Mutating a minibinder against a Comamonas DUF4279 protein

The target was a DUF4279 domain-containing protein from Comamonas.

Target sequence: MLISVQIFMQGDSLHPQEITEQIGISPTYAYAMGEKWMTGQGAIRSRPTGLWRWGISDEYDDAALISIVKRFCQPLSLCACSISEISGVERTWIDIFICKEMAEGDSSEVAFNLDSVSLKALCALNLPLEFTTSVIRAKS

Starting binder sequence: MTDEEILKEIIEAFTGKTPKDAIKEAFKILKENDLYYKEIFDILVTQAETSAVSAMRTLEALAEITGNELLRDVGEIIFDAQ

Folding the sequences together gives this model.
């Protein structure tokens, strides 16, 4: 089972390098509006808006989400700027992604937990929280 | 179809459609080319077909698990089109 906690920032006037400097964290993935990228087949595409995203990913166990949330929130809590009010950023949110690989006979239920310390750390960021879950089965 | 032809059709699906309808068409194209992960996605496919974030994150995970980087490109296209 894969689990990650990521922050997403989007905006037409988003400046990835300025965000990196203000937050003091190198992004997992970032681009400005109009930036070019190439598909694996060589097609050139232009980004319709800017993005800055960063997060922590790990293999899921009983305490994995609590551990990831602590590692995620700590560097963001040290940021001198208001993360929700960065210039050029129109939307900021936290995505908790959980991907369960389902074996034969397994329940499709996805279960996870957070303790009060982790919930307070997320709350202190003052950002929307979204959950994305996927259940996948390996091909036979 | 070749990977290039599949990607072209998915890109074109975002012409004249709402993002939600285009995402549904993209998954239909993947299904028709044996890249639809019905055996893999049966429970959460509806969520992935209705949310660009969910679709992109799911396709990222699948690209990592299978090594099929076409899926990562499809996720990028879907996310960009939201």
């Amino acid at each position: 089972m894969l689990i990650s906690v990521q922050i997403f920032m989007q905006g037409d006037s988003l400046h990835p390098q300025e965000i990196t400097e203000q937050i003091g964290i190198s992004p997992t993935y970032a681009y400005a509006m109009g930036e070019k990228w190439m598909t694996g087949q060589g097609a050139i595409r232009s980004r319709p808006t800017g993005l800055w995203r960063w997060g922590i990913s790990d293999e899921y166990d009983d305490a994995a989400l609590i551990s990831i949330v602590k590692r995620f929130c700590q560097p963001l809590s040290l940021c001198a700027c208001s993360i929700s009010e960065i210039s050029g950023v129109e939307r900021t949110w936290i995505d908790i992604f959980i991907c369960k690989e389902m074996a034969e006979g397994d329940s499709s239920e996805v279960a996870f937990n957070l303790d009060s310390v982790s919930l307070k750390a997320l709350c202190a960021l003052n950002l929307p929280l979204e959950f994305t879950t996927s259940v996948i089965r390996a091909k036979s | 179809m070749t990977d290039e032809e599949i990607l072209k059709e998915i890109i074109e699906a975002f012409t004249g459609k709402t993002p939600k309808d285009a995402i549904k068409e993209a998954f239909k194209i993947l299904k028709e080319n044996d890249l639809y992960y019905k055996e893999i996605f049966d429970i959460l496919v509806t969520q992935a077909e209705t949310s660009a974030v969910s679709a992109m994150r799911t396709l990222e995970a699948l690209a990592e698990i299978t090594g099929n980087e076409l899926l990562r490109d499809v996720g990028e296209i879907i996310f960009d089109a939201q």

All structures and binding outcomes here were predicted by computer, and none was measured.

1. When introduced into the starting binder, our first reference, A61L/D73N severely impaired predicted binding. Binder A61 had rested against target F97, while D73 had touched target T39 and hydrogen-bonded to the G40 backbone. The mutant could not be placed reliably on the target. Leucine may have been too bulky beside the phenyl ring, but its effect could not be separated from the loss of charge at 73.

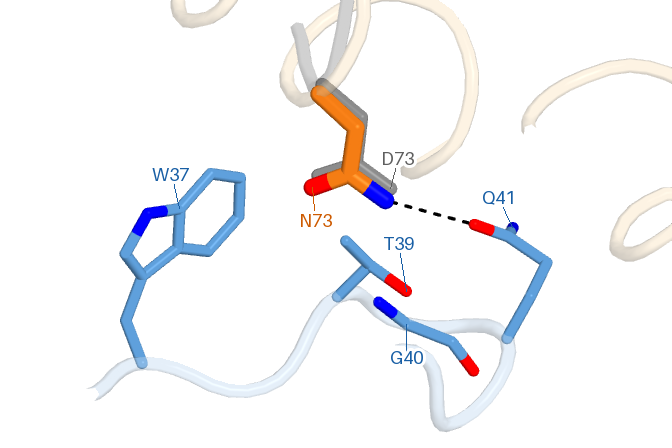
Binder D73N beside target W37, T39, G40 and Q41, with the old side chain gray, the new one orange and target residues blue. Dashes in these pictures mark polar contacts in a single prediction; a bond that most other predictions lack is treated as absent in the text.

2. For E4N/I40L, predicted binding was about level with the reference. In helix 1, N4 settled against target Q41, which the glutamate had only grazed. In helix 3, L40 kept the contact with target I136 but gave up R137. Elsewhere, binder S54 gained a hydrogen bond to target T132 and binder D80 lost one to target Y31. These exchanges may have cancelled out, and neither mutation was kept.

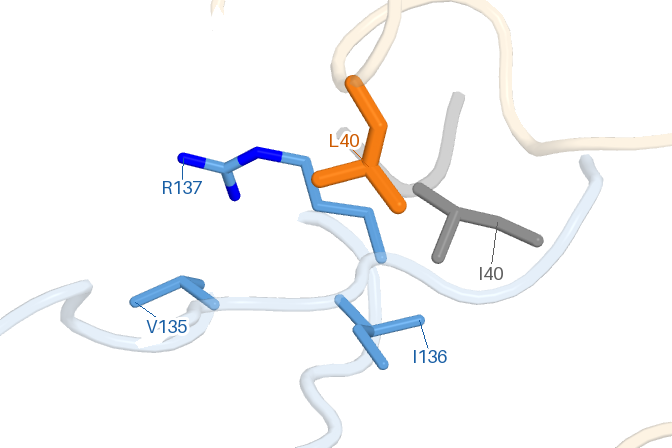
Binder I40L near target V135, I136 and R137, with the old binder superimposed on the new pose.

3. L7Y/I11E was a probable impairment in the model. Tyrosine lay against target T39 as leucine had, and E11 kept the contact with target R45 while adding a salt bridge. The only loss was the hydrogen bond from binder D80 to target Y31, which the previous mutant had also lost without penalty. The contacts therefore did not explain the decline, and an extra ion pair was no guarantee of a gain.

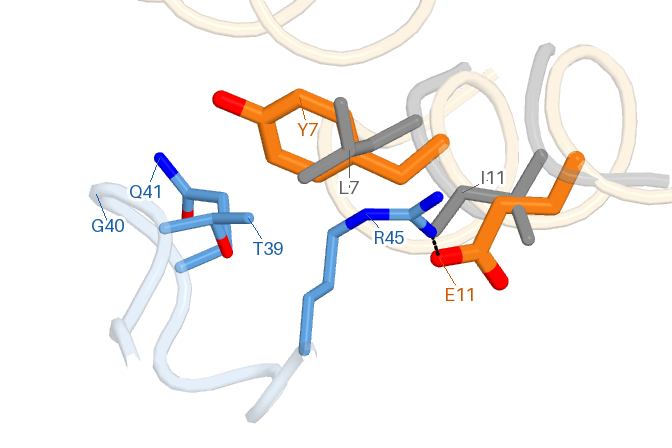
Binder L7Y/I11E with target T39, G40, Q41 and R45.

4. Introducing E60S/E76Q weakened predicted binding. Both glutamates had paired with target arginines, E60 in helix 4 with R53 and E76 in helix 5 with R47. Binder E76 had also lain against target Y29 and W37, hydrogen-bonding to the tyrosine. No dependable arrangement emerged for the mutant. Removing two acids that faced basic residues was a plausible cause, although neither could be blamed individually.

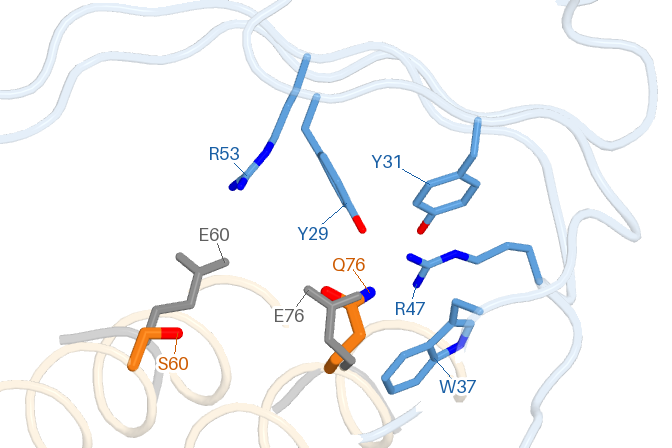
Binder E60S/E76Q with target Y29, Y31, W37, R47 and R53.

5. With D3P/D73E, computed binding fell below the reference. Binder D3 had touched target Q41, and D73 had met the neighboring target residues T39 and G40, so both mutations addressed the same short stretch. The mutant's position was too uncertain for new contacts to be read. Proline might have altered the start of helix 1, or the longer acid might have fitted poorly in its company.

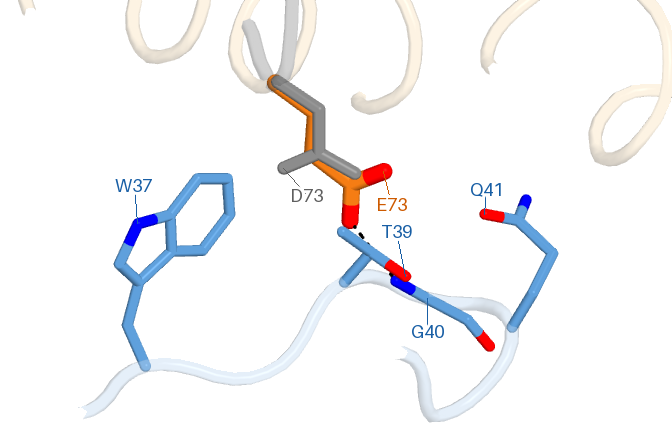
Binder D73E near target W37, T39, G40 and Q41.

6. E76Q/D80Y came out as a large predicted loss, with no trustworthy bound geometry. Binder D80 had hydrogen-bonded to target Y31 and W37, touched P48 and formed a salt bridge with R47. Since binder E76 paired with that same arginine, the mutant removed both of its acidic partners on helix 5. That loss, perhaps compounded by a bulky ring in place of a small carboxylate, offered a likely explanation.

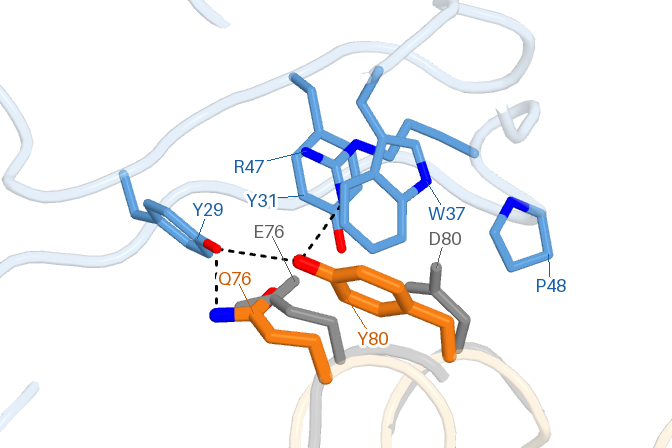
Binder E76Q/D80Y among target Y29, Y31, W37, R47 and P48.

7. Placed in the starting binder, L44T/E76A had little effect on predicted binding and was not retained. Threonine lost the leucine's contact with target V135. Alanine still touched target W37 but gave up the hydrogen bond to Y29 and the salt bridge to R47. Binder E76 thus looked dispensable despite its many interactions, suggesting that its missing charge alone had not accounted for the two E76Q results.

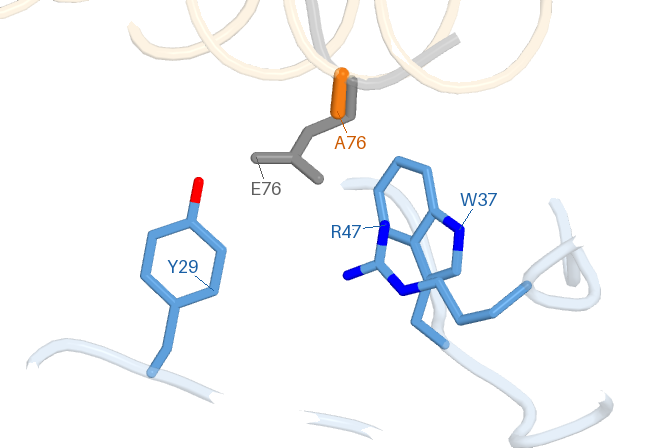
Binder E76A facing target Y29, W37 and R47.

8. For T15D/T66Q, the binding prediction was essentially unchanged, and the reference stood. Neither position, in helices 1 and 4 respectively, made a persistent contact with the target before or after mutation. Binder Y37 did come against target R137, and binder Q47 gained a hydrogen bond to target S134, but these indirect additions brought no evident benefit.

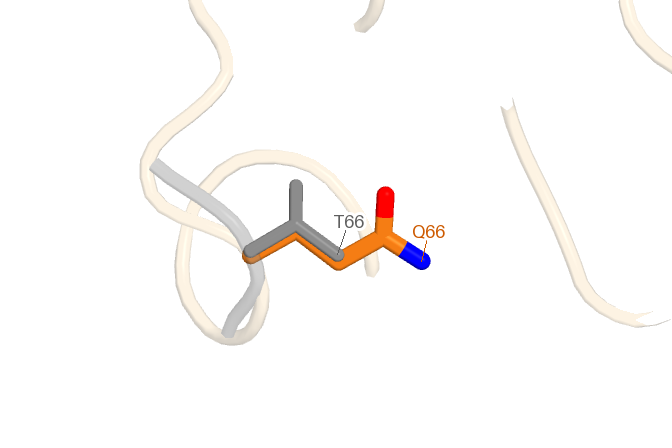
Binder T66Q, with no target residue near enough to be drawn.

9. S54L/D73E was a probable wash in the model and was set aside. Binder S54 had only brushed target T132, whereas leucine packed against both T132 and F97. Binder E73 preserved the contacts with target T39 and G40 and also reached W37. Helix 1, however, lost its D3 and I11 contacts with target Q41 and R45, possibly offsetting the gains. Glutamate could apparently be accommodated at 73, which cast more suspicion on the proline in mutant 5.

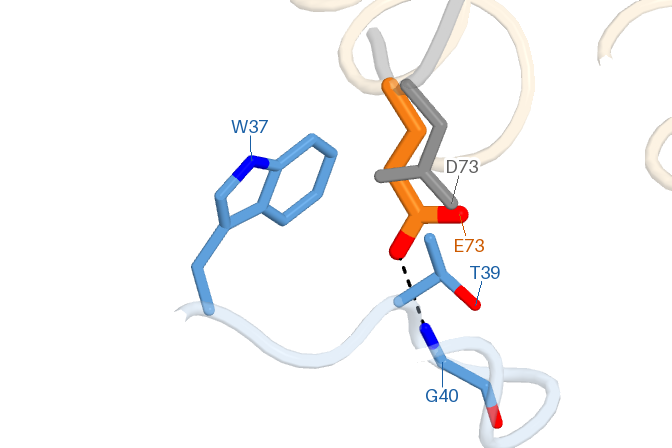
Binder D73E alongside target W37, T39 and G40.

10. When introduced into the binder, D3N/I40T improved predicted binding, and this mutant became the reference. N3 touched target Q41 much as the aspartate had. At 40, isoleucine had packed against target I136 and R137, and threonine, also branched but carrying a hydroxyl, now hydrogen-bonded to the R137 backbone. Nearby, binder E39 gained a salt bridge to target R137, binder Y37 met target A138, and binder Q47 hydrogen-bonded to target S134. A better polar fit along the target's C-terminal stretch seemed a reasonable explanation, though neither mutation was tested alone.

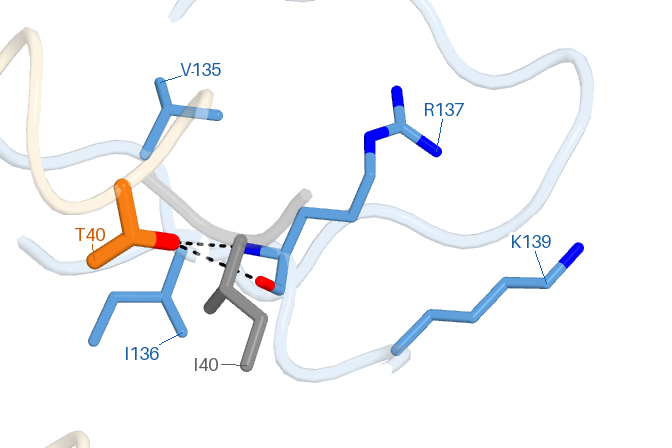
Binder I40T beside target V135, I136, R137 and K139.

11. With E60Q/F79Q, predicted binding was weaker than for the new reference. Q60 lost the salt bridge to target R53 and found no lasting substitute. Binder F79 had packed against target F8 and L51, whereas glutamine merely skimmed Q10, Y31 and L51. Binder M56 also came away from target F8. A polar amide was probably a poor replacement for a phenyl ring on this hydrophobic patch, although the lost ion pair could have contributed.

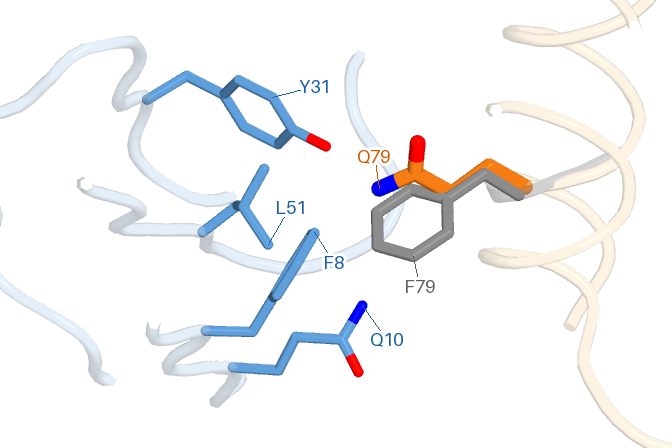
Binder F79Q with target F8, Q10, Y31 and L51.

12. L62W/D80Q registered as a probable loss of modelled binding. Binder L62 had sat against target I136, but the larger tryptophan hardly engaged it. Q80 lay against target W37, R47 and P48, exchanging the salt bridge to R47 for a hydrogen bond and dropping the bond to Y31. The link from binder Q47 to target S134 also disappeared. Poorer shape matching at 62 and the missing charge at 80 were both plausible causes.

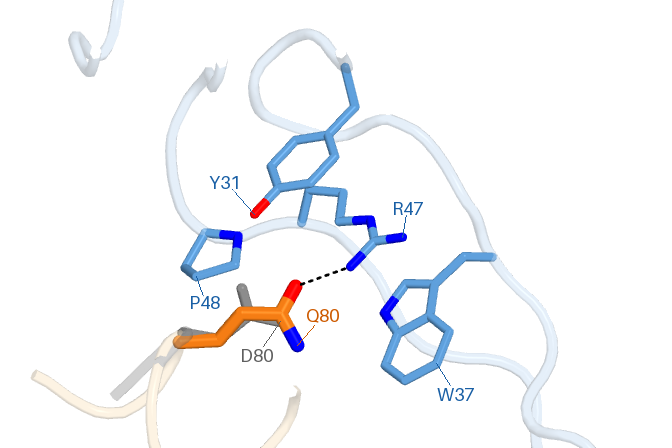
Binder D80Q near target Y31, W37, R47 and P48.

13. Putting E4K/E60L into the reference left predicted binding about the same, so neither mutation was carried forward. Lysine, like glutamate, only grazed target Q41. L60 made no stable target contact, so the salt bridge to target R53 was gone, but binder R57 also ceased to sit close to that like-charged arginine. Reduced repulsion may have compensated. The bridge appeared expendable here, which pointed toward F79Q as the costlier change in mutant 11.

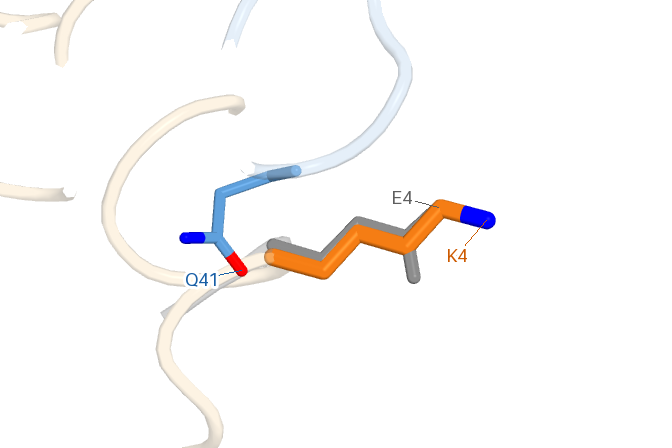
Binder E4K next to target Q41.

14. For E60Y/D80W, computed binding dropped far below the reference, and the model found no convincing placement. Large aromatics had replaced the acids that paired with target R53 and R47, also removing the aspartate's hydrogen bond to target Y31. Since the charge at 60 had just proved dispensable, and the D80Y mutant had also fared very badly, a ring at 80 was the stronger suspect, without clearing the tyrosine at 60.

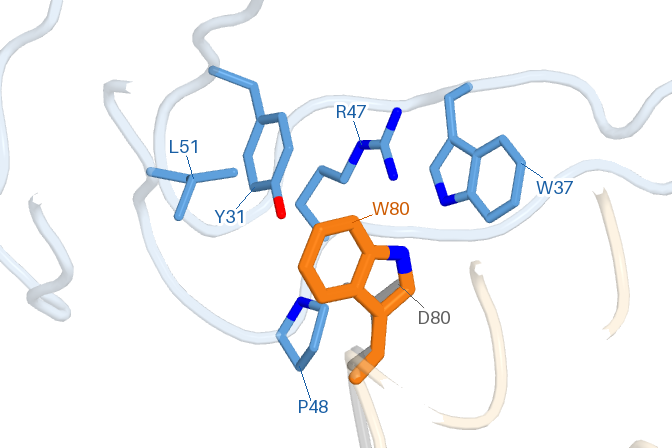
Binder D80W among target Y31, W37, R47, P48 and L51.

15. E4S/T66Q was a probable improvement in the model and became the reference, on top of D3N/I40T. The mutated residues themselves did little: binder S4 still only brushed target Q41, and Q66 skimmed target A138 and K139 where threonine had skimmed A138. The backbone of binder D34 gained a hydrogen bond to target K139, and binder Y37 met target R137, while binder E39 lost its salt bridge to that arginine. These shifts did not clearly explain the gain, and T66Q had been neutral with a different partner and background in mutant 8.

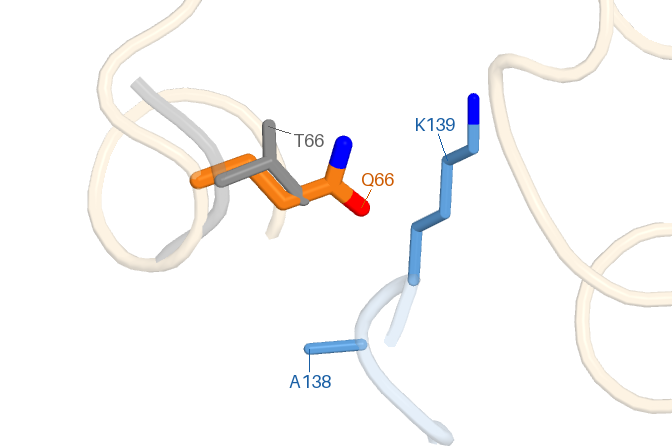
Binder T66Q beside target A138 and K139.

16. Once introduced, E60R/F79I sharply impaired predicted binding and left the binder without a reliable position. Binder E60 had paired with target R53, so arginine would have brought a positive charge to a spot where binder R57 already approached that residue. Isoleucine kept position 79 hydrophobic, but may not have covered target F8 and L51 as the flat phenyl ring had. Either change, or both, could have been responsible.

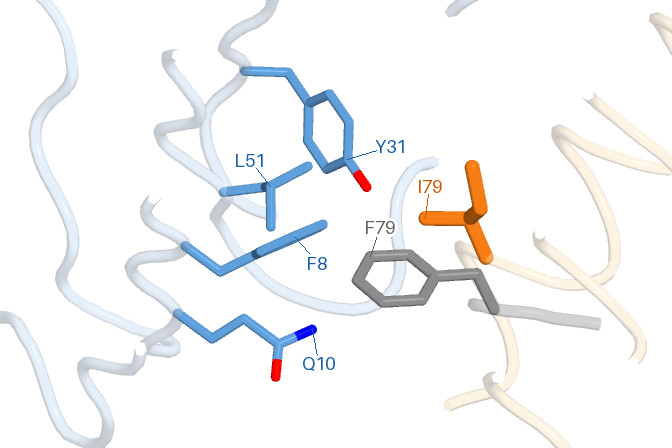
Binder F79I with target F8, Q10, Y31 and L51.

17. With V53A/D80E, predicted binding rose far above the reference, and both mutations were kept. Binder V53 had lightly touched target F8, W93 and D95, and alanine grazed only W93. Glutamate at 80 retained the aspartate's salt bridge to target R47 and contact with P48, hydrogen-bonded to W37 instead of Y31, and added a salt bridge to R45. One more methylene apparently let the carboxylate engage both arginines, though the smaller residue at 53 may also have helped. Elsewhere, the backbone of binder S4 bonded to target Q41 and binder E39 regained target R137, while binder T40 lost its hydrogen bond to that residue's backbone.

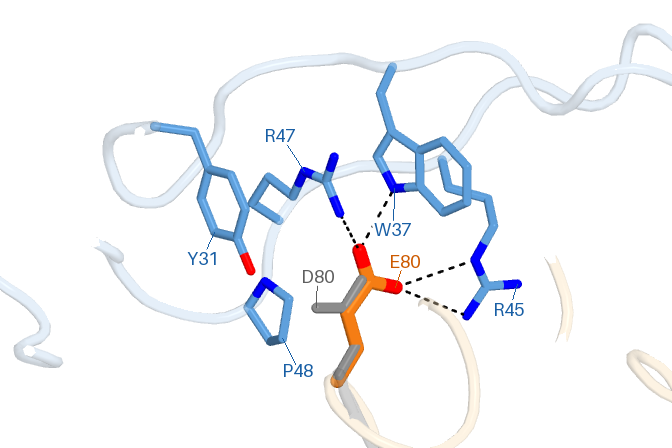
Binder D80E among target Y31, W37, R45, R47 and P48.

18. N3L/Q47Y was a predicted setback. Leucine touched target Q41 as asparagine had. In helix 3, Y47 kept the glutamine's hydrogen bond to target S134, added another to the T133 backbone and lay against T132. Binder S4 lost its backbone bond to target Q41, hinting at a shift in helix 1, but the otherwise richer contacts gave no clear reason for the decline.

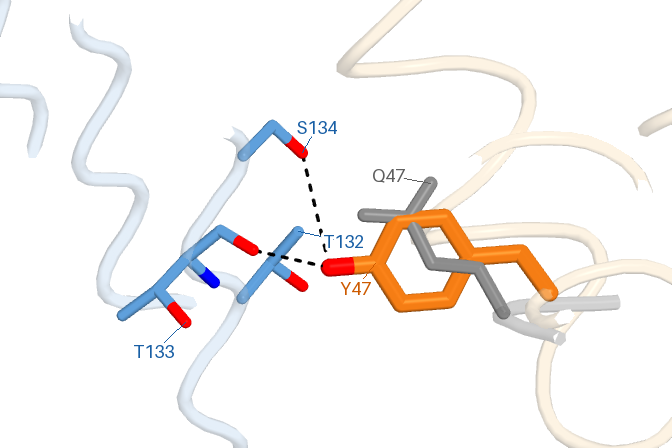
Binder Q47Y along target T132, T133 and S134.

19. Introducing R57E/L62Y greatly weakened predicted binding. Binder R57 had formed a salt bridge with target D95, hydrogen-bonded to target S4 and lain against F97. Glutamate still touched F97 and found a hydrogen bond to target Q6, but set a negative charge beside D95. Y62 kept the contact with target I136, while binder M56 and Q66 lost contacts with target F8 and the C-terminal tail, respectively. Turning an ion pair into a repulsion was the likeliest cause, although added bulk at 62 may have shared the blame.

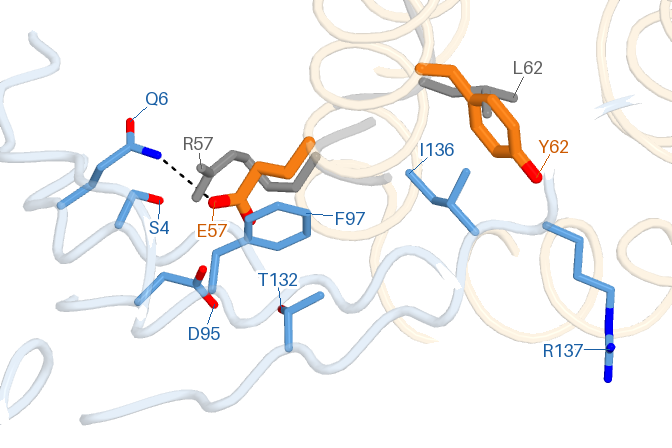
Binder R57E/L62Y with target S4, Q6, D95, F97, T132, I136 and R137.

The best design overall was mutant 17, which carried D3N/E4S/I40T/V53A/T66Q/D80E and was predicted to bind far better than the start, with a confidently modelled interface.

Final binder sequence: MTNSEILKEIIEAFTGKTPKDAIKEAFKILKENDLYYKETFDILVTQAETSAASAMRTLEALAEIQGNELLRDVGEIIFEAQ

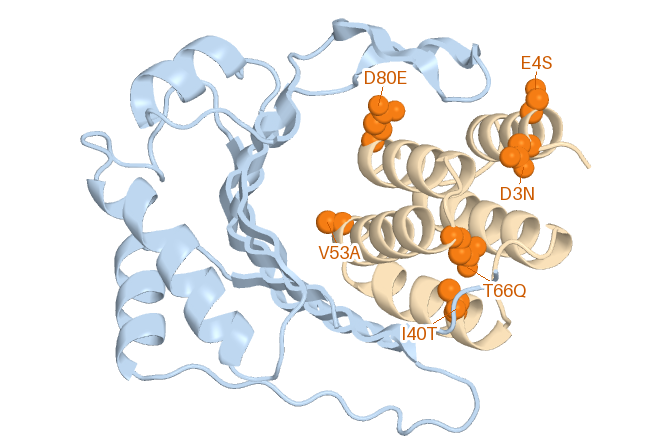
The whole final complex, with the target pale blue, the binder pale orange and side chains that differ from the start shown as orange spheres.

The predictions favored an interface carried mainly by binder helices 4 and 5, although paired mutations left each single-site preference an inference. Position 80 did best with an acid, especially a glutamate long enough to reach target R45 and R47 beside W37. Position 57 suited an arginine opposite target D95, and 79 a phenylalanine against target F8 and L51. The best design also kept a small alanine at 61 against target F97 and a leucine at 62 against target I136. Around these, the gains came with alanine at 53 and neutral polar residues at 3, 4, 40 and 66, near target Q41 and the C-terminal tail.

The predictions disfavored mutants with an aromatic or amide at 80, reversed charges at 57 or 60, larger side chains at 61 or 62, or no ring at 79. The salt bridges from binder E60 and E76 could each be given up in some mutants, but the one lacking both did worse. Extra contacts from binder positions 11, 47 or 54 were not enough to improve predicted binding.